# Nanobody variants against a MOSC domain-containing protein

The target is a MOSC domain-containing protein: MELLASPAHRFEGRPADGPAPAPAGELAGEIRIRAGLGIVGDRYFNHPAHRDASITVIARESLPDGAGLAETRRNILVAGLRFGRRTLDDLVGSVLTLDSGDGPVRLAVRRRANPCAWMDVTLGPGAWRALRGRGGIRCVPLDDGVLRVGPLTASAQPATVVP

The starting binder is a nanobody, numbered sequentially along its chain: QVQLVQSGGGLVQAGGSLRLSCAASVRLSGDYFLGWYRQAPGKQRELVADIDSDGNTNYADSGKGRFTISRDNAKNTVYLQMNRLKPEDTAVYYCHALLLGGRPYFAWGQGTQVTVSS

The predicted pose of the binder on its target:
């Protein structure tokens, strides 16, 4: 599992003008999560426009070789996860639980994270189309917690909520 | 936890209309989202529409222009008006609430079947 927290929006203005420069240190060794608010130090933290979608997760298996969080501007990169026949991108309406050794953090999966034209700029021509339906998920945290780079235990709860 | 009780739904011919209702067991306050997901057989659950505590609405492309979400605060109830229904709208429709005004949590209604015959 790889992690990004960044105070900077890099995908501003026109895609033809290229992204803004990345701040140093945005690829994190750990992230601190606040329930309902997002990732401490991230540009979406406690942001009015993103209060139901403050955390993004993408699967390694969706990305071209050598691409990662800096190119997609997603927060959490996961690899090798299985949810029966479902992929990560199929978890809308479920709860994704991640645990990297500091306890479980539940993420309510709200919708897919649609790729945009910036993907063609950062990942190369055709990436925008290639990521359709595979651009990851947008979530809101239900727990305070810490996620760390490295090994990950993950599960998804059923879409139908138990009383 | 809030309870969400749904009503409405059923069988309707293509081109027809239905209104779904979802009543919350308590008055929703603070920051929240309230709305509807749907799930067709063999498909993943998808967002249909929601309305936030400020009254801002959001619609999925599949129902945009045909579906209207509204809220009656006096009744703690959200409505989904579905017009010009298509067979592709056939699904179980789930009311949902995402509550952010304290410790965050979410709730789901029991689901209601909508069947649109050609």
């Amino acid at each position: 599992m790889e992690l990004l927290a960044s105070p900077a929006h890099r995908f501003e203005g026109r895609p033809a003008d290229g992204p803004a420069p990345a701040p140093a240190g945005e690829l994190a060794g750990e992230i601190r999560i606040r329930a309902g608010l997002g990732i401490v130090g991230d540009r979406y933290f406690n942001h009015p426009a993103h209060r139901d979608a403050s955390i993004t997760v993408i699967a390694r298996e969706s990305l071209p070789d050598g691409a990662g969080l800096a190119e997609t501007r997603r927060n959490i990169l996961v690899a090798g996860l299985r949810f029966g026949r479902r992929t990560l991108d199929d978890l809308v309406g479920s709860v994704l639980t991640l645990d990297s050794g500091d306890g479980p953090v539940r993420l309510a999966v709200r919708r897919r994270a649609n790729p945009c034209a910036w993907m063609d700029v950062t990942l190369g021509p055709g990436a925008w189309r290639a990521l359709r339906g595979r651009g990851g998920i947008r979530c809101v945290p239900l727990d305070d917690g810490v996620l760390r780079v490295g090994p990950l235990t993950a599960s998804a709860q059923p879409a139908t909520v138990v009383p | 936890q809030v309870q969400l009780v749904q009503s409405g739904g059923g069988l309707v011919q293509a081109g027809g209309s239905l209104r779904l209702s979802c009543a919350a067991s308590v008055r929703l306050s603070g920051d929240y989202f309230l709305g509807w997901y749907r799930q067709a057989p063999g498909k993943q659950r998808e967002l249909v529409a929601d309305i936030d505590s400020d009254g801002n609405t959001n619609y999925a492309d599949s129902g945009k222009g045909r579906f209207t979400i509204s809220r009656d605060n006096a009744k703690n109830t959200v409505y989904l008006q579905m017009n010009r229904l298509k067979p592709e709208d056939t699904a179980v429709y789930y009311c949902h609430a995402l509550l952010l005004g304290g410790r965050p949590y979410f709730a789901w209604g029991q689901g209601t079947q909508v069947t649109v015959s050609s």

Every structure here, and every gain, loss or neutral result, is computed rather than measured.

## Phe106Leu

Problem: Binder Phe106, in CDR3, rests against target Val95 and Leu142. Is the Phe106Leu variant worth pursuing for predicted binding?

Solution: Yes, it is predicted to bind better and becomes the incumbent, the design on which subsequent variants are built. Leu106 packs against target Ala108 instead, suggesting that a smaller hydrophobic side chain fits this nonpolar patch more comfortably.

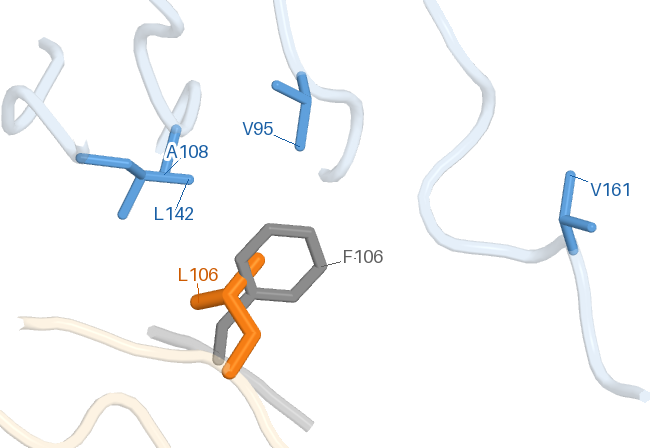
Phe106Leu with target Val95, Ala108, Leu142 and Val161, showing the old side chain in gray, the new in orange and the target's residues in blue. Throughout, dashed lines are the polar contacts of just the one model drawn; only those that persist from model to model count as bonds in the text.

## Phe33Arg

Problem: Binder Phe33, in CDR1, lies against target loop residues Arg51 and Asp52. How does Phe33Arg affect predicted affinity?

Solution: Predicted affinity falls sharply, and the incumbent stays. No reliable binding arrangement emerges. Arginine probably sacrifices the ring's packing while bringing positive charge near target Arg51.

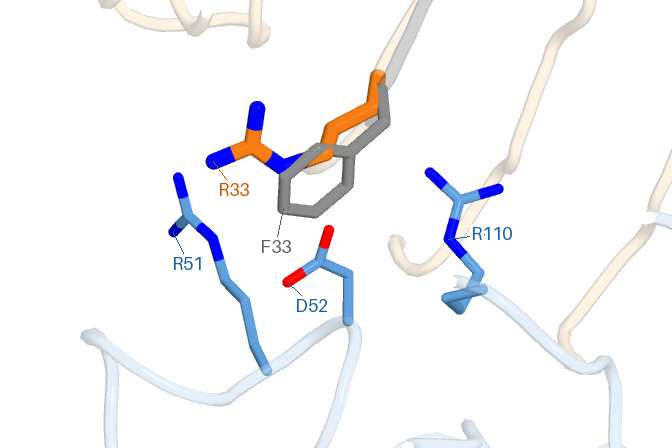
Phe33Arg with target Arg51, Asp52 and Arg110.

## Asp50Trp/Asn58Glu/His96Tyr

Problem: In the binder's CDR2, Asp50 forms a salt bridge with target Arg110 near the like-charged target Asp52, and Asn58 grazes target Arg111. In CDR3, His96 hydrogen-bonds to target Arg110. Is Asp50Trp/Asn58Glu/His96Tyr an upgrade?

Solution: No, it is a large predicted downgrade and is dropped. The binder cannot be placed with confidence. Two bulkier rings may crowd target Arg110, but no single change can be blamed.

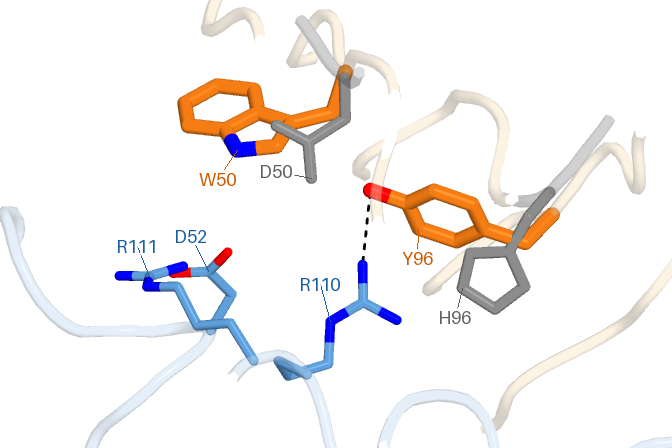
Asp50Trp and His96Tyr with target Asp52, Arg110 and Arg111.

## Asp50Gln

Problem: Binder Asp50 pairs with target Arg110 while sitting close to target Asp52. Is Asp50Gln, which substitutes a neutral amide, deleterious to modelled binding?

Solution: Yes, it is predicted to be strongly deleterious, so the incumbent stands. The variant's position on the target is uncertain. Losing the salt bridge may, in this sequence context, cost more than relieving the repulsion gains.

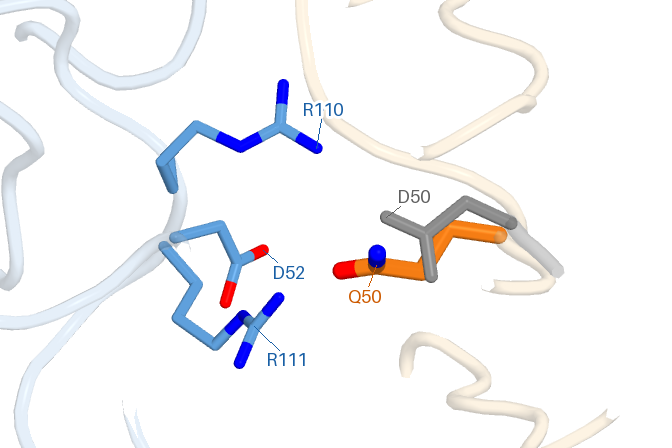
Asp50Gln laid onto the earlier design's pose, with target Asp52, Arg110 and Arg111.

## Phe33Trp

Problem: Phe33Trp enlarges the binder ring that meets target Arg51 and Asp52. Is it expected to be affinity-enhancing, affinity-reducing or neutral?

Solution: It is predicted to be affinity-reducing, and Phe33 stays. No dependable complex is found. The loss is milder than with arginine, suggesting that aromatic character helps but size also matters.

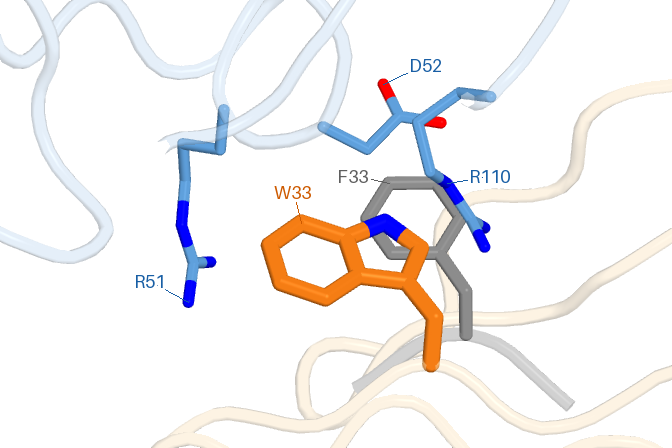
Phe33Trp with target Arg51, Asp52 and Arg110.

## Pro104Glu

Problem: Binder Pro104, in CDR3, nestles against target Ala35 and Leu142. Is the Pro104Glu variant worth pursuing?

Solution: No, it is predicted to bind far worse and is set aside. Its contacts cannot be trusted. A charge probably suits these nonpolar neighbors poorly, and removing proline may also loosen the loop.

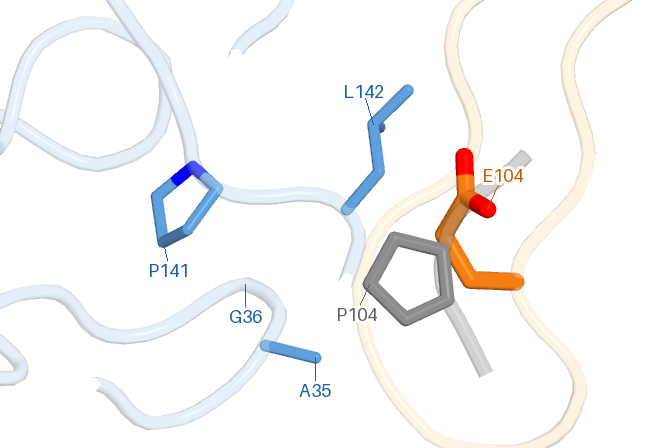
Pro104Glu overlaid on the earlier design's pose, with target Ala35, Gly36, Pro141 and Leu142.

## Leu100Glu

Problem: Binder Leu100, in CDR3, leans on target Arg51. What effect does Leu100Glu have on computed affinity?

Solution: Computed affinity drops steeply, so Leu100 is retained. The model yields no convincing pose. Although glutamate could in principle pair with arginine, this position seems to need hydrophobic packing, which arginine's long side chain can also offer.

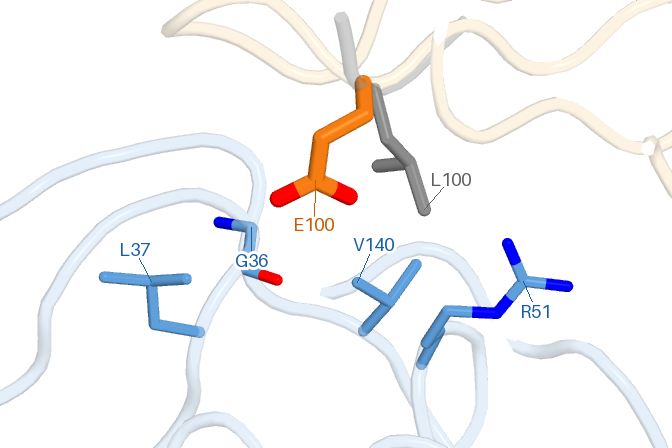
Leu100Glu placed in the earlier design's pose, with target Gly36, Leu37, Arg51 and Val140.

## Phe33Pro

Problem: Phe33Pro replaces the binder's aromatic contact to target Arg51 and Asp52 with a compact, rigid residue. Is it an upgrade?

Solution: No, it is a severe predicted downgrade, and the incumbent holds. The binding geometry is unresolved. Proline likely cannot cover the same surface and may distort the backbone.

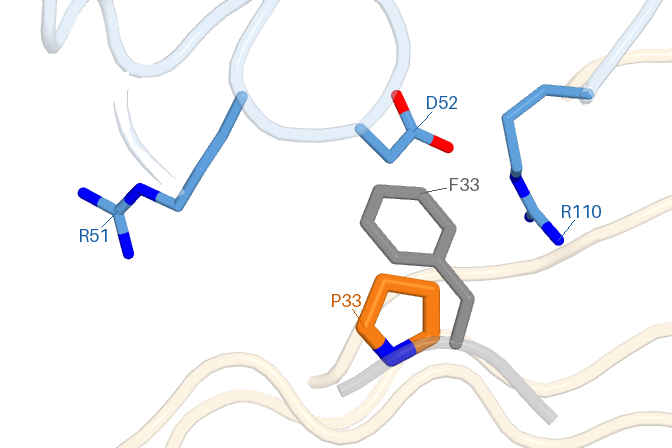
Phe33Pro with target Arg51, Asp52 and Arg110.

## Asn58Glu

Problem: Binder Asn58, in CDR2, makes only glancing contact with target Arg111. Is Asn58Glu alone deleterious to predicted binding?

Solution: No, it is predicted to be about neutral, and it is not carried forward. Glu58 forms a salt bridge with target Arg111, and binder Leu47 gains packing against that arginine. The cost of desolvating and ordering flexible charged side chains may cancel the benefit.

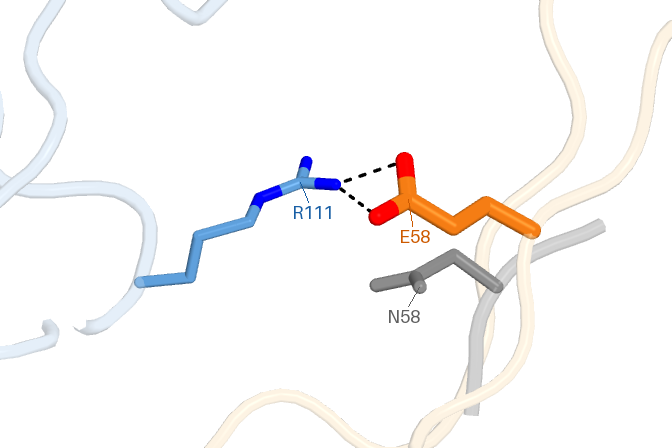
Asn58Glu with target Arg111.

## Asp31Leu

Problem: Binder Asp31, in CDR1, both packs against target Arg51 and forms a salt bridge with it. Does Asp31Leu enhance, reduce or preserve predicted affinity?

Solution: It greatly reduces predicted affinity, and Asp31 remains. No well-defined complex results. Leucine is similar in shape but uncharged, so the charge pair probably anchors this loop.

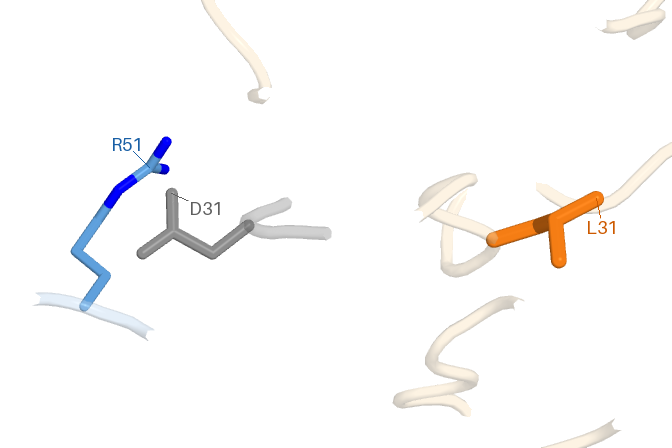
Asp31Leu superimposed on the earlier design's pose, with target Arg51.

## Phe33Pro/Leu98Lys/Leu106Met

Problem: Binder Phe33 touches target Arg51 and Asp52. In CDR3, Leu98 sits among target Asp52, Arg110 and Val140, while Leu106 meets target Ala108. Is the Phe33Pro/Leu98Lys/Leu106Met variant worth pursuing?

Solution: No, it is expected to bind much worse and is discarded. Its placement is unreliable. Phe33Pro was very damaging alone and could account for the loss, so the other changes cannot be judged separately.

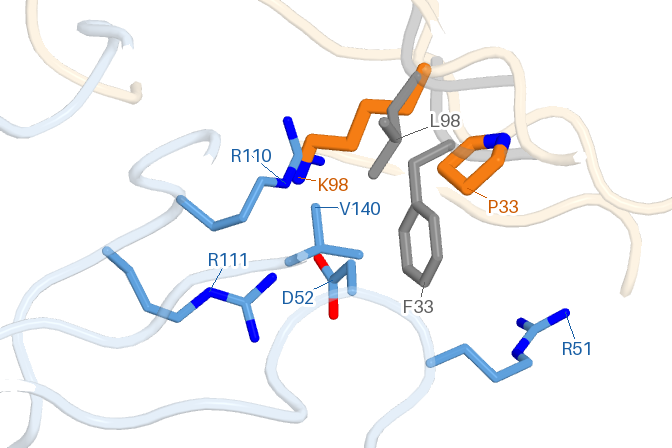
Leu98Lys and Phe33Pro laid onto the earlier design's pose, with target Arg51, Asp52, Arg110, Arg111 and Val140.

## Leu98Phe

Problem: Binder Leu98 packs against target Asp52, Arg110 and Val140. How does Leu98Phe affect modelled affinity?

Solution: There is no discernible effect on modelled affinity, and the incumbent stays. However, the binder adopts a different pose, with Phe98 against target Pro64, Gly126, Ala127 and Ala130. The ring may not fit the original site, so a similar outcome need not mean a preserved interface.

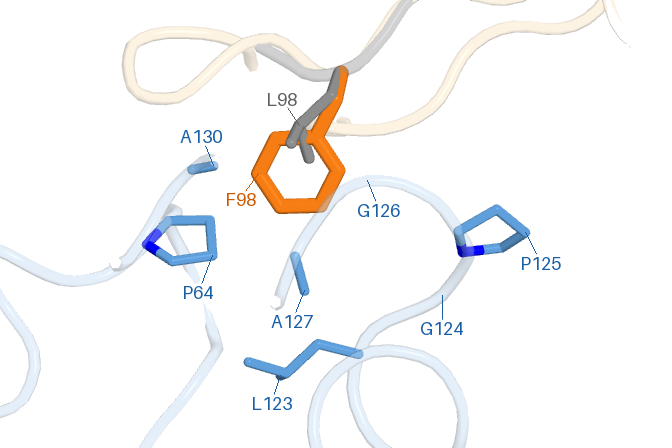
Leu98Phe with the old binder laid onto the new pose, showing target Pro64, Leu123, Gly124, Pro125, Gly126, Ala127 and Ala130.

## Phe33Asp

Problem: Phe33Asp puts a short acidic side chain where the binder's ring contacts target Arg51 and Asp52. Is it an upgrade?

Solution: No, the prediction is a major downgrade, and Phe33 is kept. No credible pose appears. Aspartate gives up packing surface and may repel target Asp52. Taken together, the replacements suggest that phenylalanine's size and flat shape suit this position.

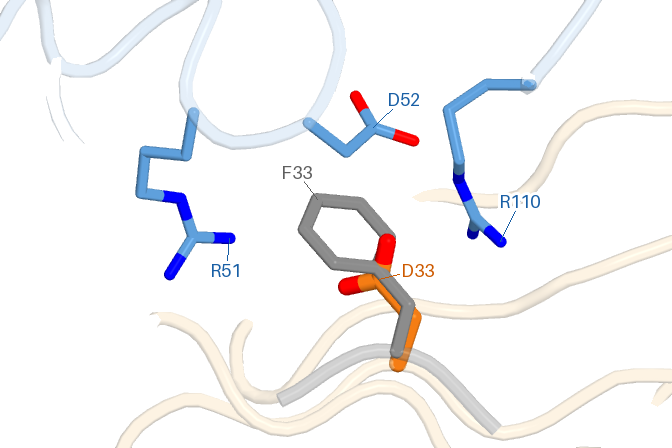
Phe33Asp overlaid on the earlier design's pose, with target Arg51, Asp52 and Arg110.

## Asp50Gln/Asp54Glu/Asn58Asp

Problem: In the binder's CDR2, Asp50 pairs with target Arg110 near target Asp52, Asp54 forms a salt bridge with target Arg51, and Asn58 brushes target Arg111. Is Asp50Gln/Asp54Glu/Asn58Asp deleterious to predicted binding?

Solution: No, it is predicted to be advantageous, and all three changes join Phe106Leu in the incumbent. Gln50 hydrogen-bonds to target Asp52 and Arg110, and Asp58 forms a salt bridge with target Arg111. Glu54 only skims target Arg51, and binder Trp108 loses a hydrogen bond to the backbone of target Ala159.

Asp50Gln alone fared far worse, so context matters. Perhaps the new salt bridge compensates for those lost, letting glutamine replace a repulsion with a hydrogen bond. Credit belongs to the combination.

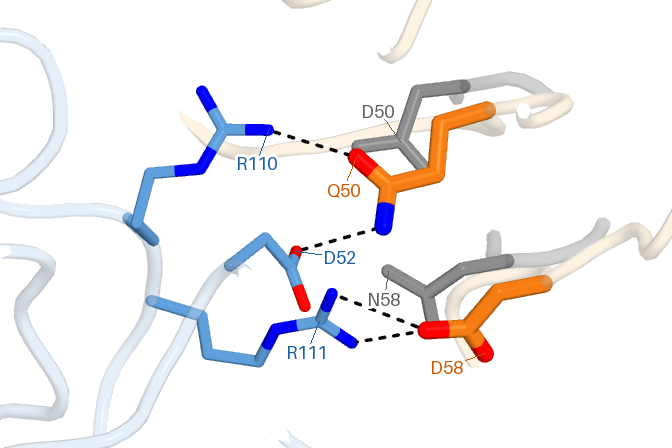
Asp50Gln and Asn58Asp with target Asp52, Arg110 and Arg111.

## Arg103Glu

Problem: Binder Arg103, in CDR3, lies near the similarly charged target Arg106. Is Arg103Glu expected to be affinity-enhancing, affinity-reducing or neutral?

Solution: It is computed to be strongly affinity-reducing, and the incumbent stands. Glu103 finds no consistent partner on the target. These contacts do not explain the loss, since the change removes an apparent repulsion.

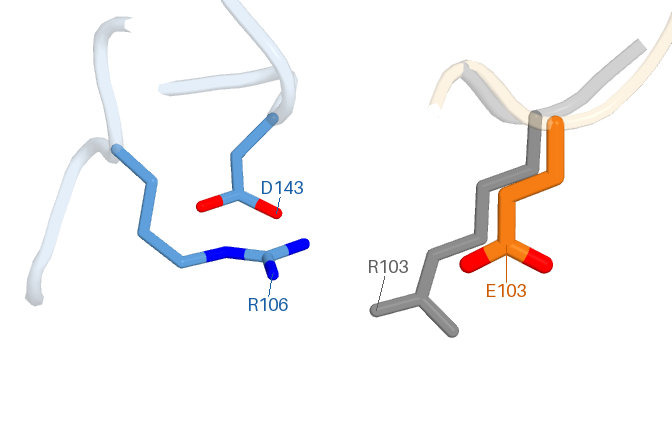
Arg103Glu with target Arg106 and Asp143.

## Asp52Gln

Problem: The binder's own Asp52, in CDR2, formed a salt bridge with target Arg51 at the start but scarcely reaches it in the incumbent. Is the Asp52Gln variant worth pursuing?

Solution: Yes, it is predicted to bind better and becomes the incumbent. Gln52 makes no persistent target contact, so direct interactions do not explain the gain. Shedding a poorly paired charge may help.

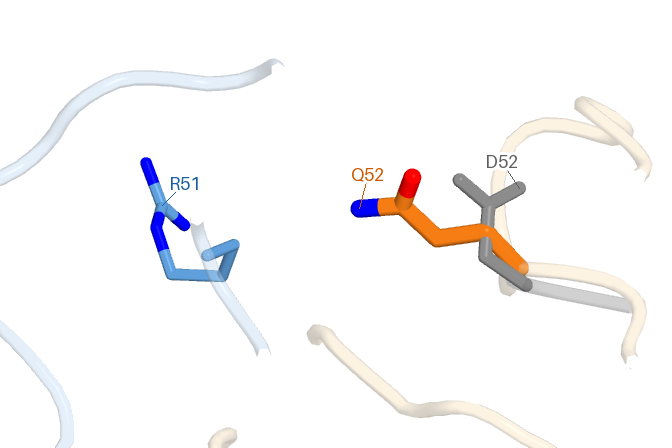
Binder Asp52Gln with target Arg51.

## The resulting design

The best design overall carries Asp50Gln/Asp52Gln/Asp54Glu/Asn58Asp/Phe106Leu. It is predicted to bind far better than the starting nanobody, with a confidently modelled interface.

Its sequence is: QVQLVQSGGGLVQAGGSLRLSCAASVRLSGDYFLGWYRQAPGKQRELVAQIQSEGNTDYADSGKGRFTISRDNAKNTVYLQMNRLKPEDTAVYYCHALLLGGRPYLAWGQGTQVTVSS

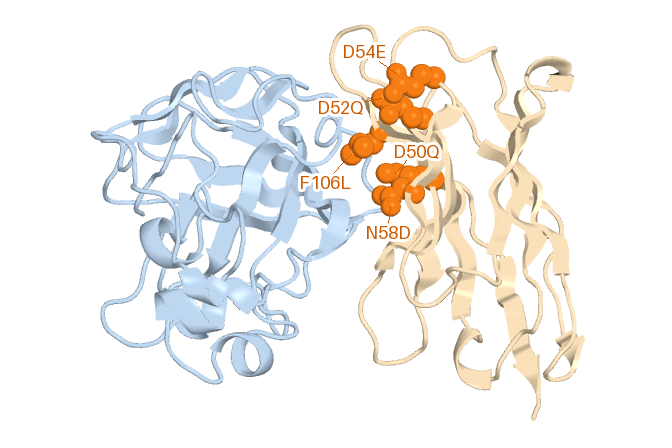
The whole final complex, with the target pale blue, the binder pale orange and side chains that differ from the start as orange spheres.

## What this target wants from a binder

The predictions favor surrounding the target's arginines with both polar partners and hydrophobic packing. Target Arg51 is met by an acid at binder position 31, phenylalanine at 33 and leucine at 100. Target Arg110 hydrogen-bonds with binder Tyr37, Gln50 and His96, while Leu98 packs alongside. Glutamine at 50 is favored in combination with Glu54 and Asp58, the latter pairing with target Arg111.

On the nonpolar surface, the predictions favor compact hydrophobic residues: binder Pro104 against target Ala35 and Leu142, and binder Leu106 against target Ala108. Binder Gln44, Tyr105 and Trp108 add packing, although they were never varied.

The predictions argue against replacing binder Phe33, removing the charge at 31, or putting glutamate at 100, 103 or 104. They favor neutral glutamine over a weakly engaged acid at binder position 52, so a nearby target arginine is not enough reason to place a negative charge.